Scientist: The target is a DUF1871 domain-containing protein from Planococcaceae: MGINEMNLRAGKVMEEWDPFSIGGDKYSEQITGVLAQLQLLNDPSSLAKNIQSIYQIAYGVWIPLEKCVAVSYKLLALKFEAKSII

The starting binder is a nanobody, numbered sequentially along its chain: QVQLQESGGGLVQAGGSLKLSCTASGLTLSTNGVGWFRQIARKKREFVASIVGRPGVTNYLDSVKGRFIISRDDAKNTLYLQMNSLKPEDTAVYYCAAQRGAGGLTDEEEYDYWGQGTQVTVSS

Computed backbone of the complex, before any changes:
């Protein structure tokens, strides 16, 4: 899977995640931040804490960490698939 | 202890309006997910509306969109549901519900705290 396809699919995962049920188009700024962190981080716990913080800064509420961990695993699976050497 | 107390239900003619209130204690509504659910007789409880964050971001069941308005008074720690253009199919017991934190706001299983419910009856 190419890096451009990985970024597109990761963005779609985050749009569909929609933790507040307000529509994925409401999170474009937060999703940009999450995808930037995905480039830097390989650890699910670290990525999850960053996701939680990004959304808390924007909305003033805390998404339960276990929900952030769940989406972090999905994102990292895409990243590792993109890094695979055939 | 978290407590939610609902008021404002009653009997109203079709096309009429009601405003429901829910006062919370033991939980700050502005930093947690909150919403309204309803139970129509002999059916499962369904999501009606939610509000989260500052400023409050809202979501609605499609069939009430444009007729119902959820709002929150942070100074009074009170949640509201303004129900306009009421229809007989809106007849239900309406529940205020709250979570700690915010996530899955349309899913009743994500809510830990519930009011007792208030009956809304819309006559034709």
């Amino acid at each position: 899977m190419g890096i451009n396809e990985m970024n597109l699919r990761a963005g779609k995962v985050m749009e569909e995640w929609d933790p507040f049920s307000i529509g994925g188009d409401k999170y474009s700024e937060q999703i940009t931040g999450v995808l930037a962190q995905l480039q830097l981080l390989n650890d699910p716990s670290s990525l999850a804490k960053n996701i939680q913080s990004i959304y808390q800064i924007a909305y003033g509420v805390w998404i339960p960490l276990e929900k952030c961990v769940a989406v972090s695993y999905k994102l990292l699976a895409l990243k590792f698939e993109a890094k695979s050497i055939i | 202890q978290v407590q939610l107390q609902e008021s404002g239900g009653g009997l109203v003619q079709a096309g009429g309006s009601l405003k429901l209130s829910c006062t919370a204690s033991g939980l700050t509504l502005s930093t947690n997910g909150v919403g309204w659910f309803r139970q129509i007789a002999r059916k499962k409880r369904e999501f009606v509306a939610s509000i989260v964050g500052r400023p409050g971001v809202t979501n609605y069941l499609d069939s009430v969109k444009g007729r119902f308005i959820i709002s929150r008074d942070d100074a009074k720690n009170t949640l509201y549901l303004q129900m306009n253009s009421l229809k007989p199919e809106d007849t239900a017991v309406y529940y205020c519900a709250a979570q700690r934190g915010a996530g899955g706001l349309t899913d009743e299983e994500e809510y830990d705290y519930w009011g007792q419910g208030t009956q809304v009856t819309v006559s034709s």

All the structures and binding outcomes here come from computer prediction, and none has been measured.

Scientist: The binder's L105, in CDR3, rests against the target's F20. Is L105→W predicted to strengthen or weaken binding?

Colleague: Predicted to weaken it. The variant has no reliable placement on the target. Tryptophan can pair well with another aromatic ring, but it may be too bulky for the space beside F20.

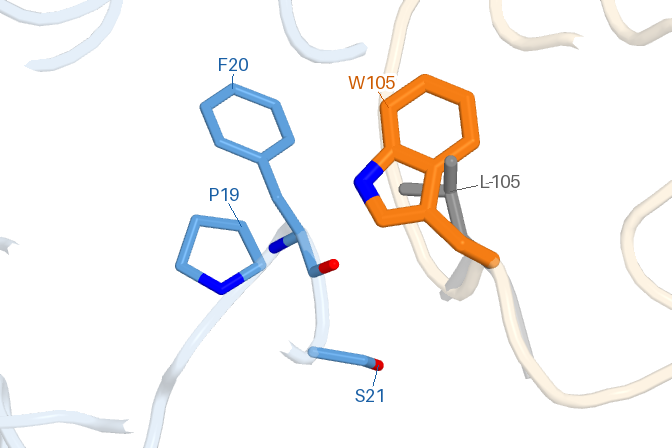
L105→W near target P19, F20 and S21, with the old side chain gray, the new one orange and target residues blue. In every panel, a dashed line is a polar contact in that particular model; the description keeps to bonds found in a majority of the models.

Scientist: E110, also in CDR3, forms a salt bridge with K67 on a target helix. Should I expect E110→K to leave binding intact?

Colleague: Expect it to get worse, with no dependable bound structure. Lysine would put one positive charge opposite another, probably turning attraction into repulsion.

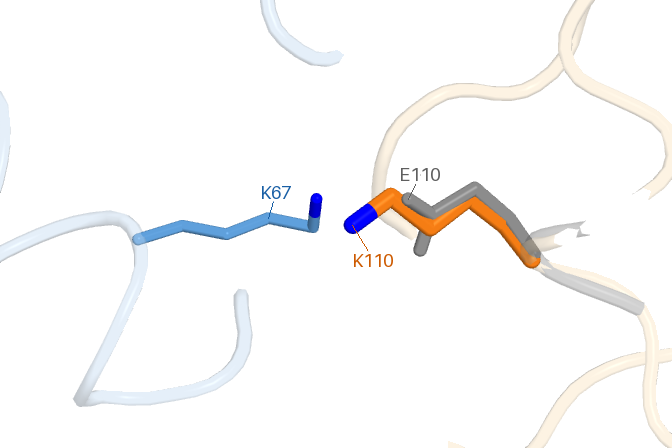
E110→K and target K67, with the variant laid onto the earlier design's pose.

Scientist: In CDR1, S30 grazes the target's V61. In CDR2, N59 lies against the target's S21 and hydrogen-bonds to its backbone. Is S30→D/N59→E an upgrade?

Colleague: No, a predicted downgrade, and the binding geometry becomes uncertain. Glutamate lacks asparagine's hydrogen-bond donor, and aspartate brings charge near a nonpolar valine. Either could be responsible.

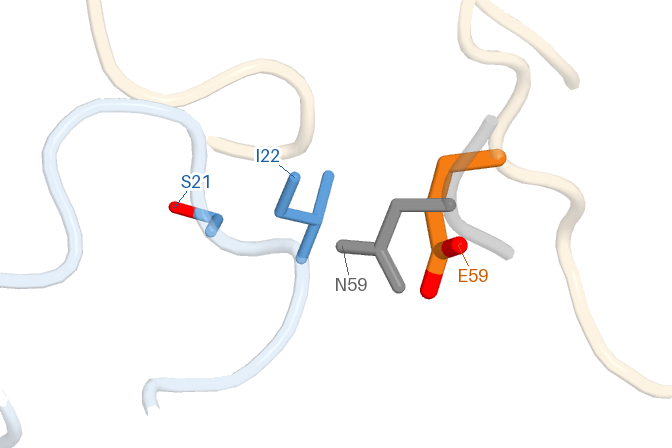
N59→E beside target S21 and I22.

Scientist: T31 in CDR1 brushes the target's G60 and V61, and T58 in CDR2 brushes its I22. Is T31→V/T58→L bad news for binding?

Colleague: Yes, bad news in the prediction, which finds no convincing way to dock it. Both changes trade a hydroxyl for a more hydrophobic side chain, but such faint contacts don't explain the loss.

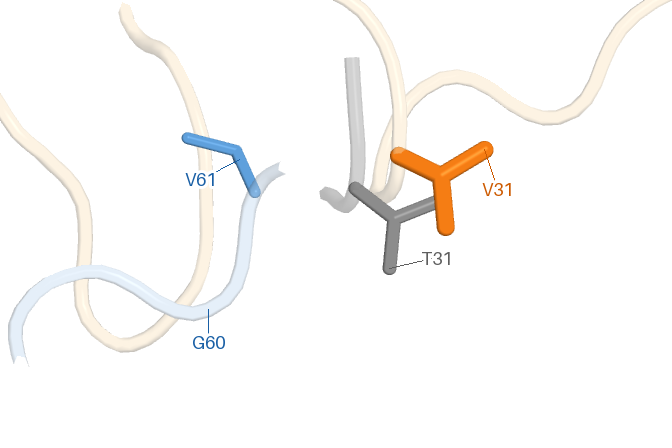
T31→V beside target G60 and V61.

Scientist: In CDR3, L105 leans on the target's F20 and T106 on its S21. Would L105→K/T106→D bind better or worse than the running best?

Colleague: Worse, as modelled, with no trustworthy complex. Charged groups are costly to shield from water, so they may suit this uncharged stretch of target loop poorly. The two effects can't be separated.

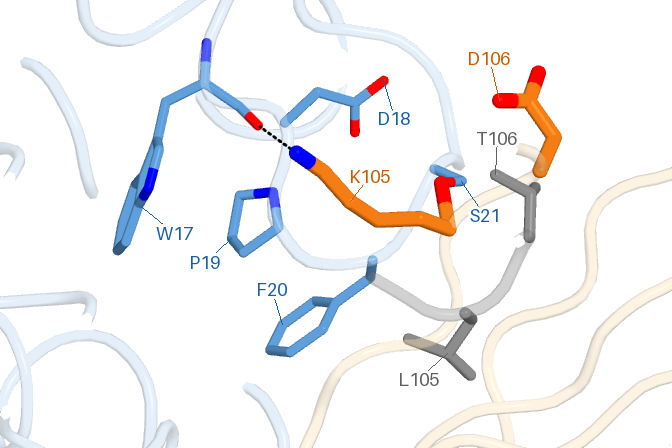
L105→K/T106→D with target W17, D18, P19, F20 and S21.

Scientist: What would you expect from N32→D/L105→I? N32 in CDR1 just reaches the target's V61, while L105 sits on its F20.

Colleague: Weaker binding, likely, and the placement is again uncertain. Isoleucine is as hydrophobic as leucine but branches closer to the backbone, which could spoil the fit. The new negative charge might equally be the cause. The starting design remains the running best.

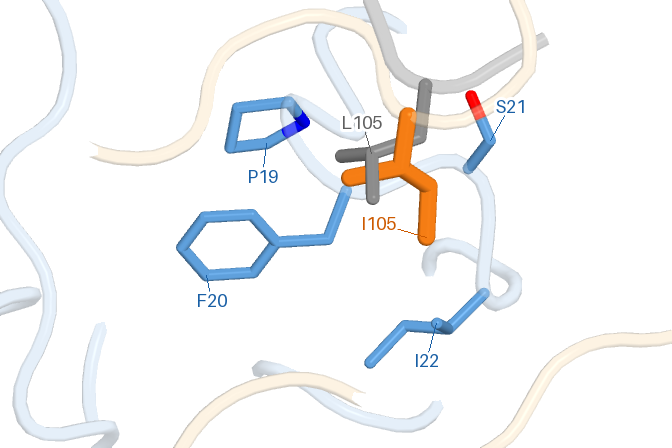
L105→I with target P19, F20, S21 and I22.

Scientist: G104 in CDR3 makes a backbone-to-backbone hydrogen bond with the target's P19. Is G104→S predicted to strengthen or weaken binding?

Colleague: To strengthen it greatly, making this the running best. Serine keeps that bond and adds one to the target's S21, while neighbouring L105 gains a backbone bond with the target's F20. A small polar side chain seems to fit here, and being less flexible than glycine, it may also steady the loop.

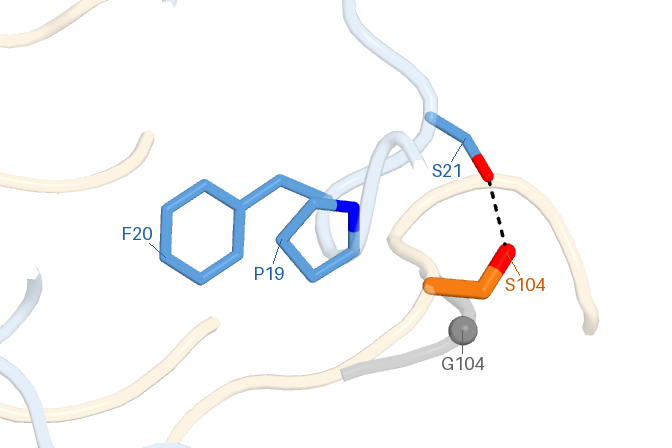
G104→S with target P19, F20 and S21.

Scientist: T31 skims the target's G60, V61 and W62. A102 in CDR3 nestles against the target's F20 and V61, and its backbone bonds to that of W62. Should I expect T31→L/A102→Y to leave binding intact?

Colleague: No, predicted binding is far worse, with no credible docked arrangement. I suspect tyrosine overfills a spot where alanine lets the two backbones meet, though the leucine could contribute too.

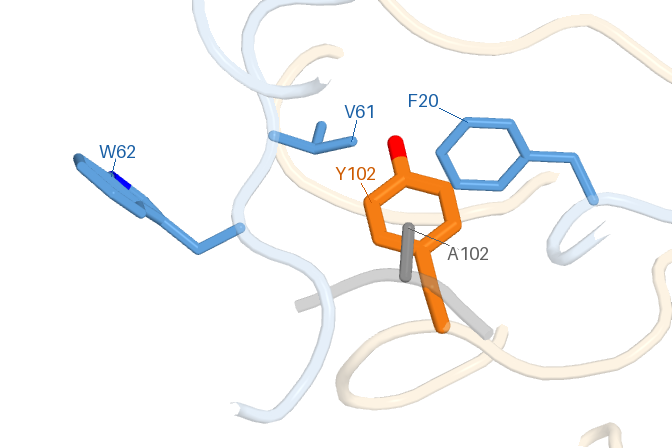
A102→Y with target F20, V61 and W62.

Scientist: G53 in CDR2 makes glancing contact with the target's Y59 and V61. Is G53→K an upgrade?

Colleague: No, a large predicted downgrade, leaving the binder without a well-defined position. Glycine takes little room and allows unusual backbone angles, so a long, charged side chain may crowd or reshape this loop.

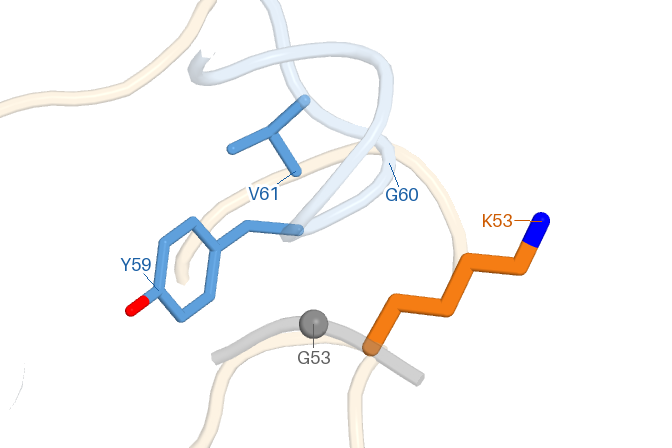
G53→K with target Y59, G60 and V61.

Scientist: Also in CDR2, V52 presses on the target's F20 and V61, and R54 shares a backbone hydrogen bond with its Y59. Is V52→I/R54→G bad news?

Colleague: No, it's good news in the prediction, and both changes join the running best. I52 keeps valine's partners, and G54 keeps the backbone bond. The binder's P55 now meets the target's Y59 and A102 reaches its I63, although the binder's V57 loses its contact with I22. Isoleucine may fill the hydrophobic patch better, or glycine may let the loop settle. Neither can take the credit alone.

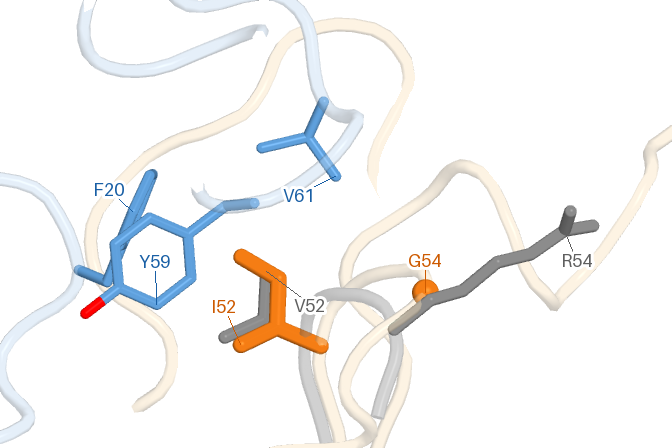
V52→I/R54→G with target F20, Y59 and V61.

Scientist: N32 still only grazes the target's V61. Would N32→R bind better or worse than the running best?

Colleague: Better, by the prediction, so it is carried forward. Arginine makes the same marginal contact with V61 and no new one, so the contacts leave this gain unexplained.

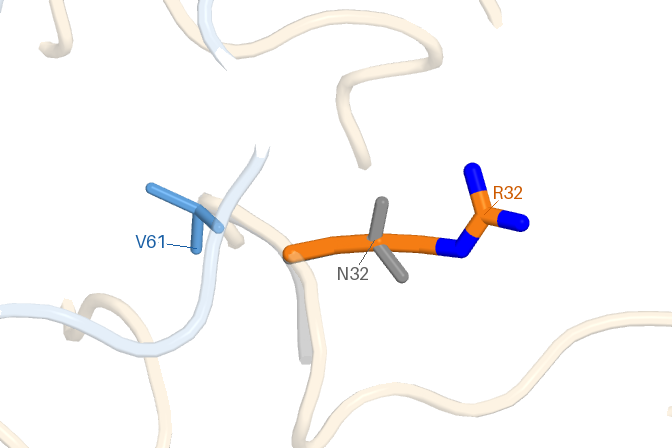
N32→R beside target V61.

Scientist: E108 in CDR3 has no lasting contact with the target. What would you expect from E108→P?

Colleague: Roughly unchanged binding, and the running best keeps its glutamate. Proline makes no lasting contact either. The loop apparently tolerates both the lost charge and a stiffer backbone here.

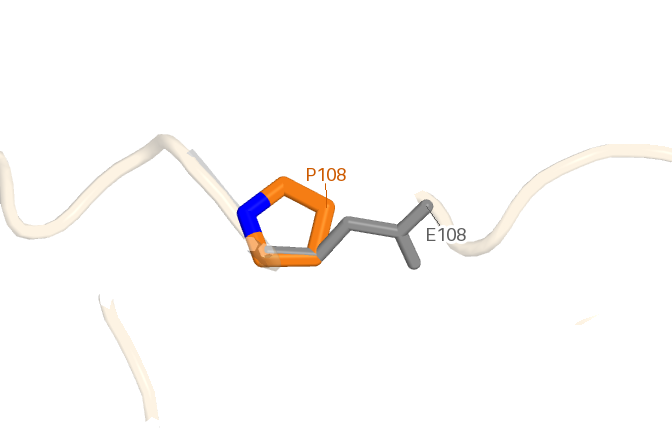
E108→P, with no target residue close enough to be drawn.

Scientist: S104 hydrogen-bonds to the target's S21 and, through its backbone, to P19. Is going back with S104→G predicted to strengthen or weaken binding?

Colleague: To weaken it, so serine stays. The bond to P19 survives, but the one to S21 disappears, and the binder's V57 regaining the target's I22 doesn't make up for it. Serine now beats glycine in two different backgrounds, which suggests that its extra hydrogen bond matters.

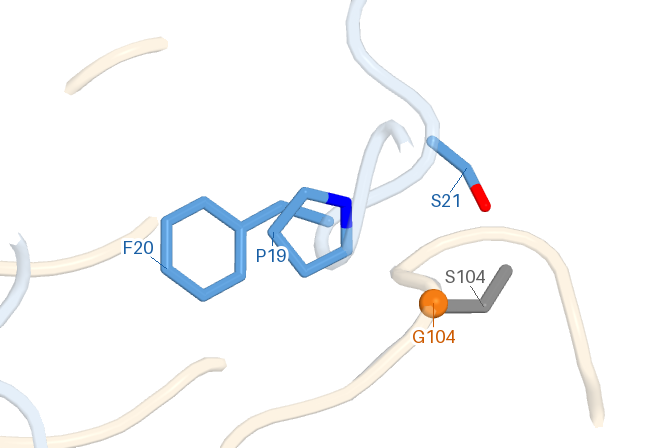
S104→G with target P19, F20 and S21.

Scientist: E110 still pairs with the target's K67. Should I expect E110→G to leave binding intact?

Colleague: Expect it to get much worse. The salt bridge is gone, and over in CDR2, G54 loses its backbone bond with the target's Y59. Since both removing and reversing the charge hurt, the bridge probably helps hold the whole binder in position.

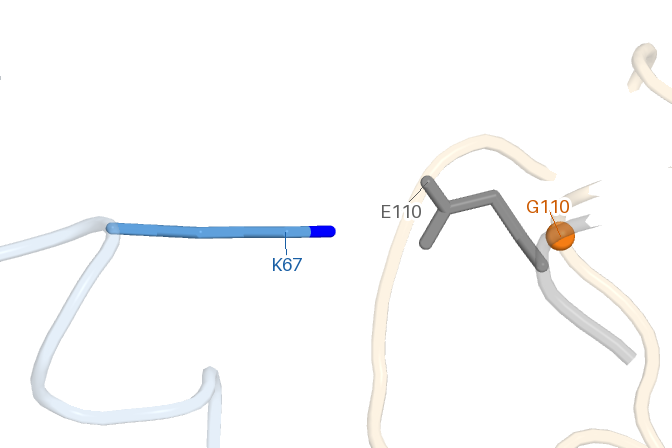
E110→G and target K67.

Scientist: G53, now flanked by I52 and G54, still lightly touches the target's Y59 and V61. Is G53→K an upgrade in this setting?

Colleague: No, a predicted downgrade, though this time there is a defined complex. Lysine only brushes the target's Y59 and G60. The binder's I52 gains contact with Y59, but G54 loses its backbone bond to it. That fits the idea that a large side chain here disturbs the loop.

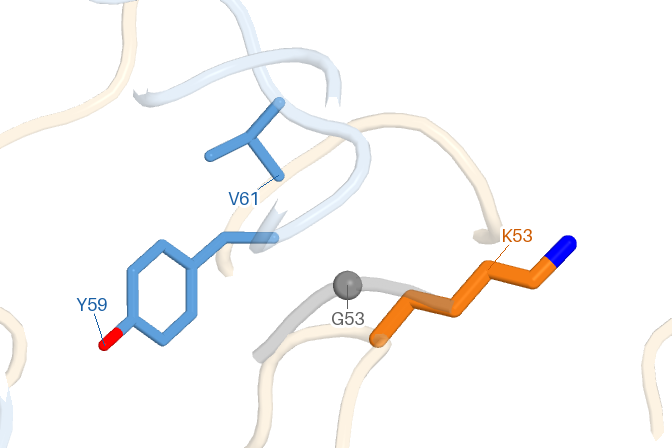
G53→K with target Y59 and V61.

Scientist: I52 sits against the target's F20 and V61. Is I52→E bad news for binding?

Colleague: Yes, very bad news in the prediction, and no reliable complex emerges. Valine and isoleucine both suit this hydrophobic patch, whereas glutamate would probably have to bury its charge there without a partner.

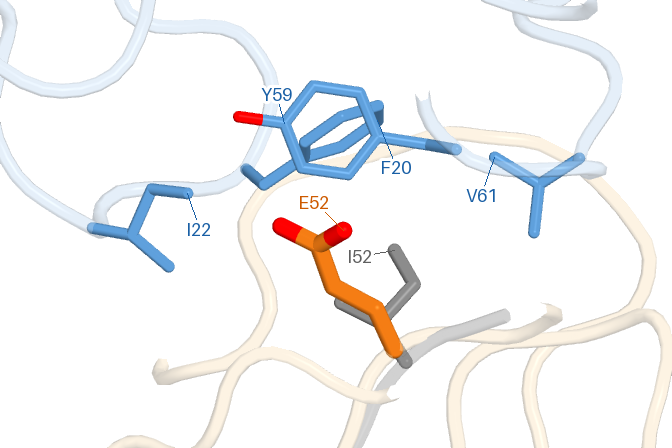
I52→E with target F20, I22, Y59 and V61, the variant laid onto the earlier design's pose.

Scientist: G101 in CDR3 makes slight contact with the target's W62 and P64. Would G101→L bind better or worse than the running best?

Colleague: Neither; predicted binding is about the same, and glycine stays. Leucine does settle against P64, but an added hydrophobic contact need not pay off. Perhaps this one is too peripheral, or is offset by strain in the loop.

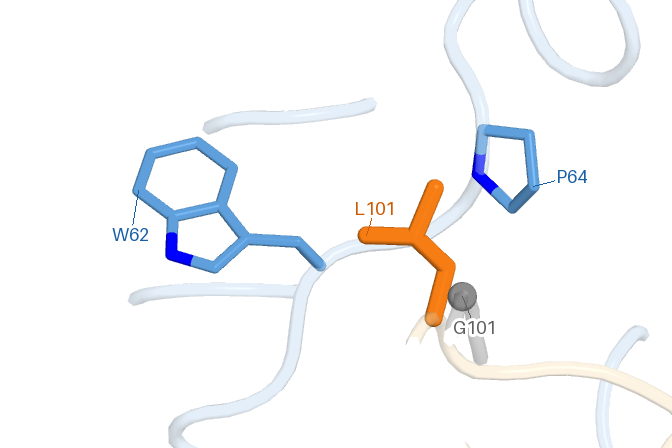
G101→L with target W62 and P64.

Scientist: Which design comes out best overall?

Colleague: The one carrying N32→R/V52→I/R54→G/G104→S. It is predicted to bind far better than the starting design, with a confidently modelled interface. Its sequence is: QVQLQESGGGLVQAGGSLKLSCTASGLTLSTRGVGWFRQIARKKREFVASIIGGPGVTNYLDSVKGRFIISRDDAKNTLYLQMNSLKPEDTAVYYCAAQRGAGSLTDEEEYDYWGQGTQVTVSS

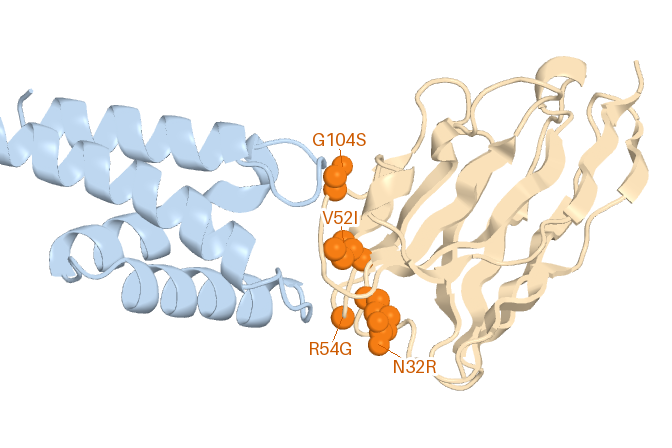
The final complex, with the target pale blue, the binder pale orange and side chains that differ from the start as orange spheres.

Scientist: So what does this target want from a binder?

Colleague: The predictions favor hydrophobic side chains of modest size on the patch formed by the target's F20 and V61. The binder's I52 and A102 contact both, A102 also reaches I63, and L105 covers F20. Beside them, the binder's P55 and V57 rest on the target's Y59.

They also favor loops that come close enough to bond backbone to backbone, pairing the binder's G54, A102, S104 and L105 with the target's Y59, W62, P19 and F20, respectively. On the binder, position 104 does best with serine, which bonds to the target's S21, and 110 with an acidic side chain facing the target's K67. Arginine is preferred over asparagine at 32, for reasons the contacts don't reveal.

The things to avoid, as predicted, are burying a charge at binder position 52, putting lysine in place of G53, enlarging L105 to tryptophan, and removing or reversing the charge at 110. Bulk at 102 and charge at 105 or 106 also look risky, though those appear only alongside other changes. Leucine at 101 and proline at 108 are tolerated but bring no predicted gain.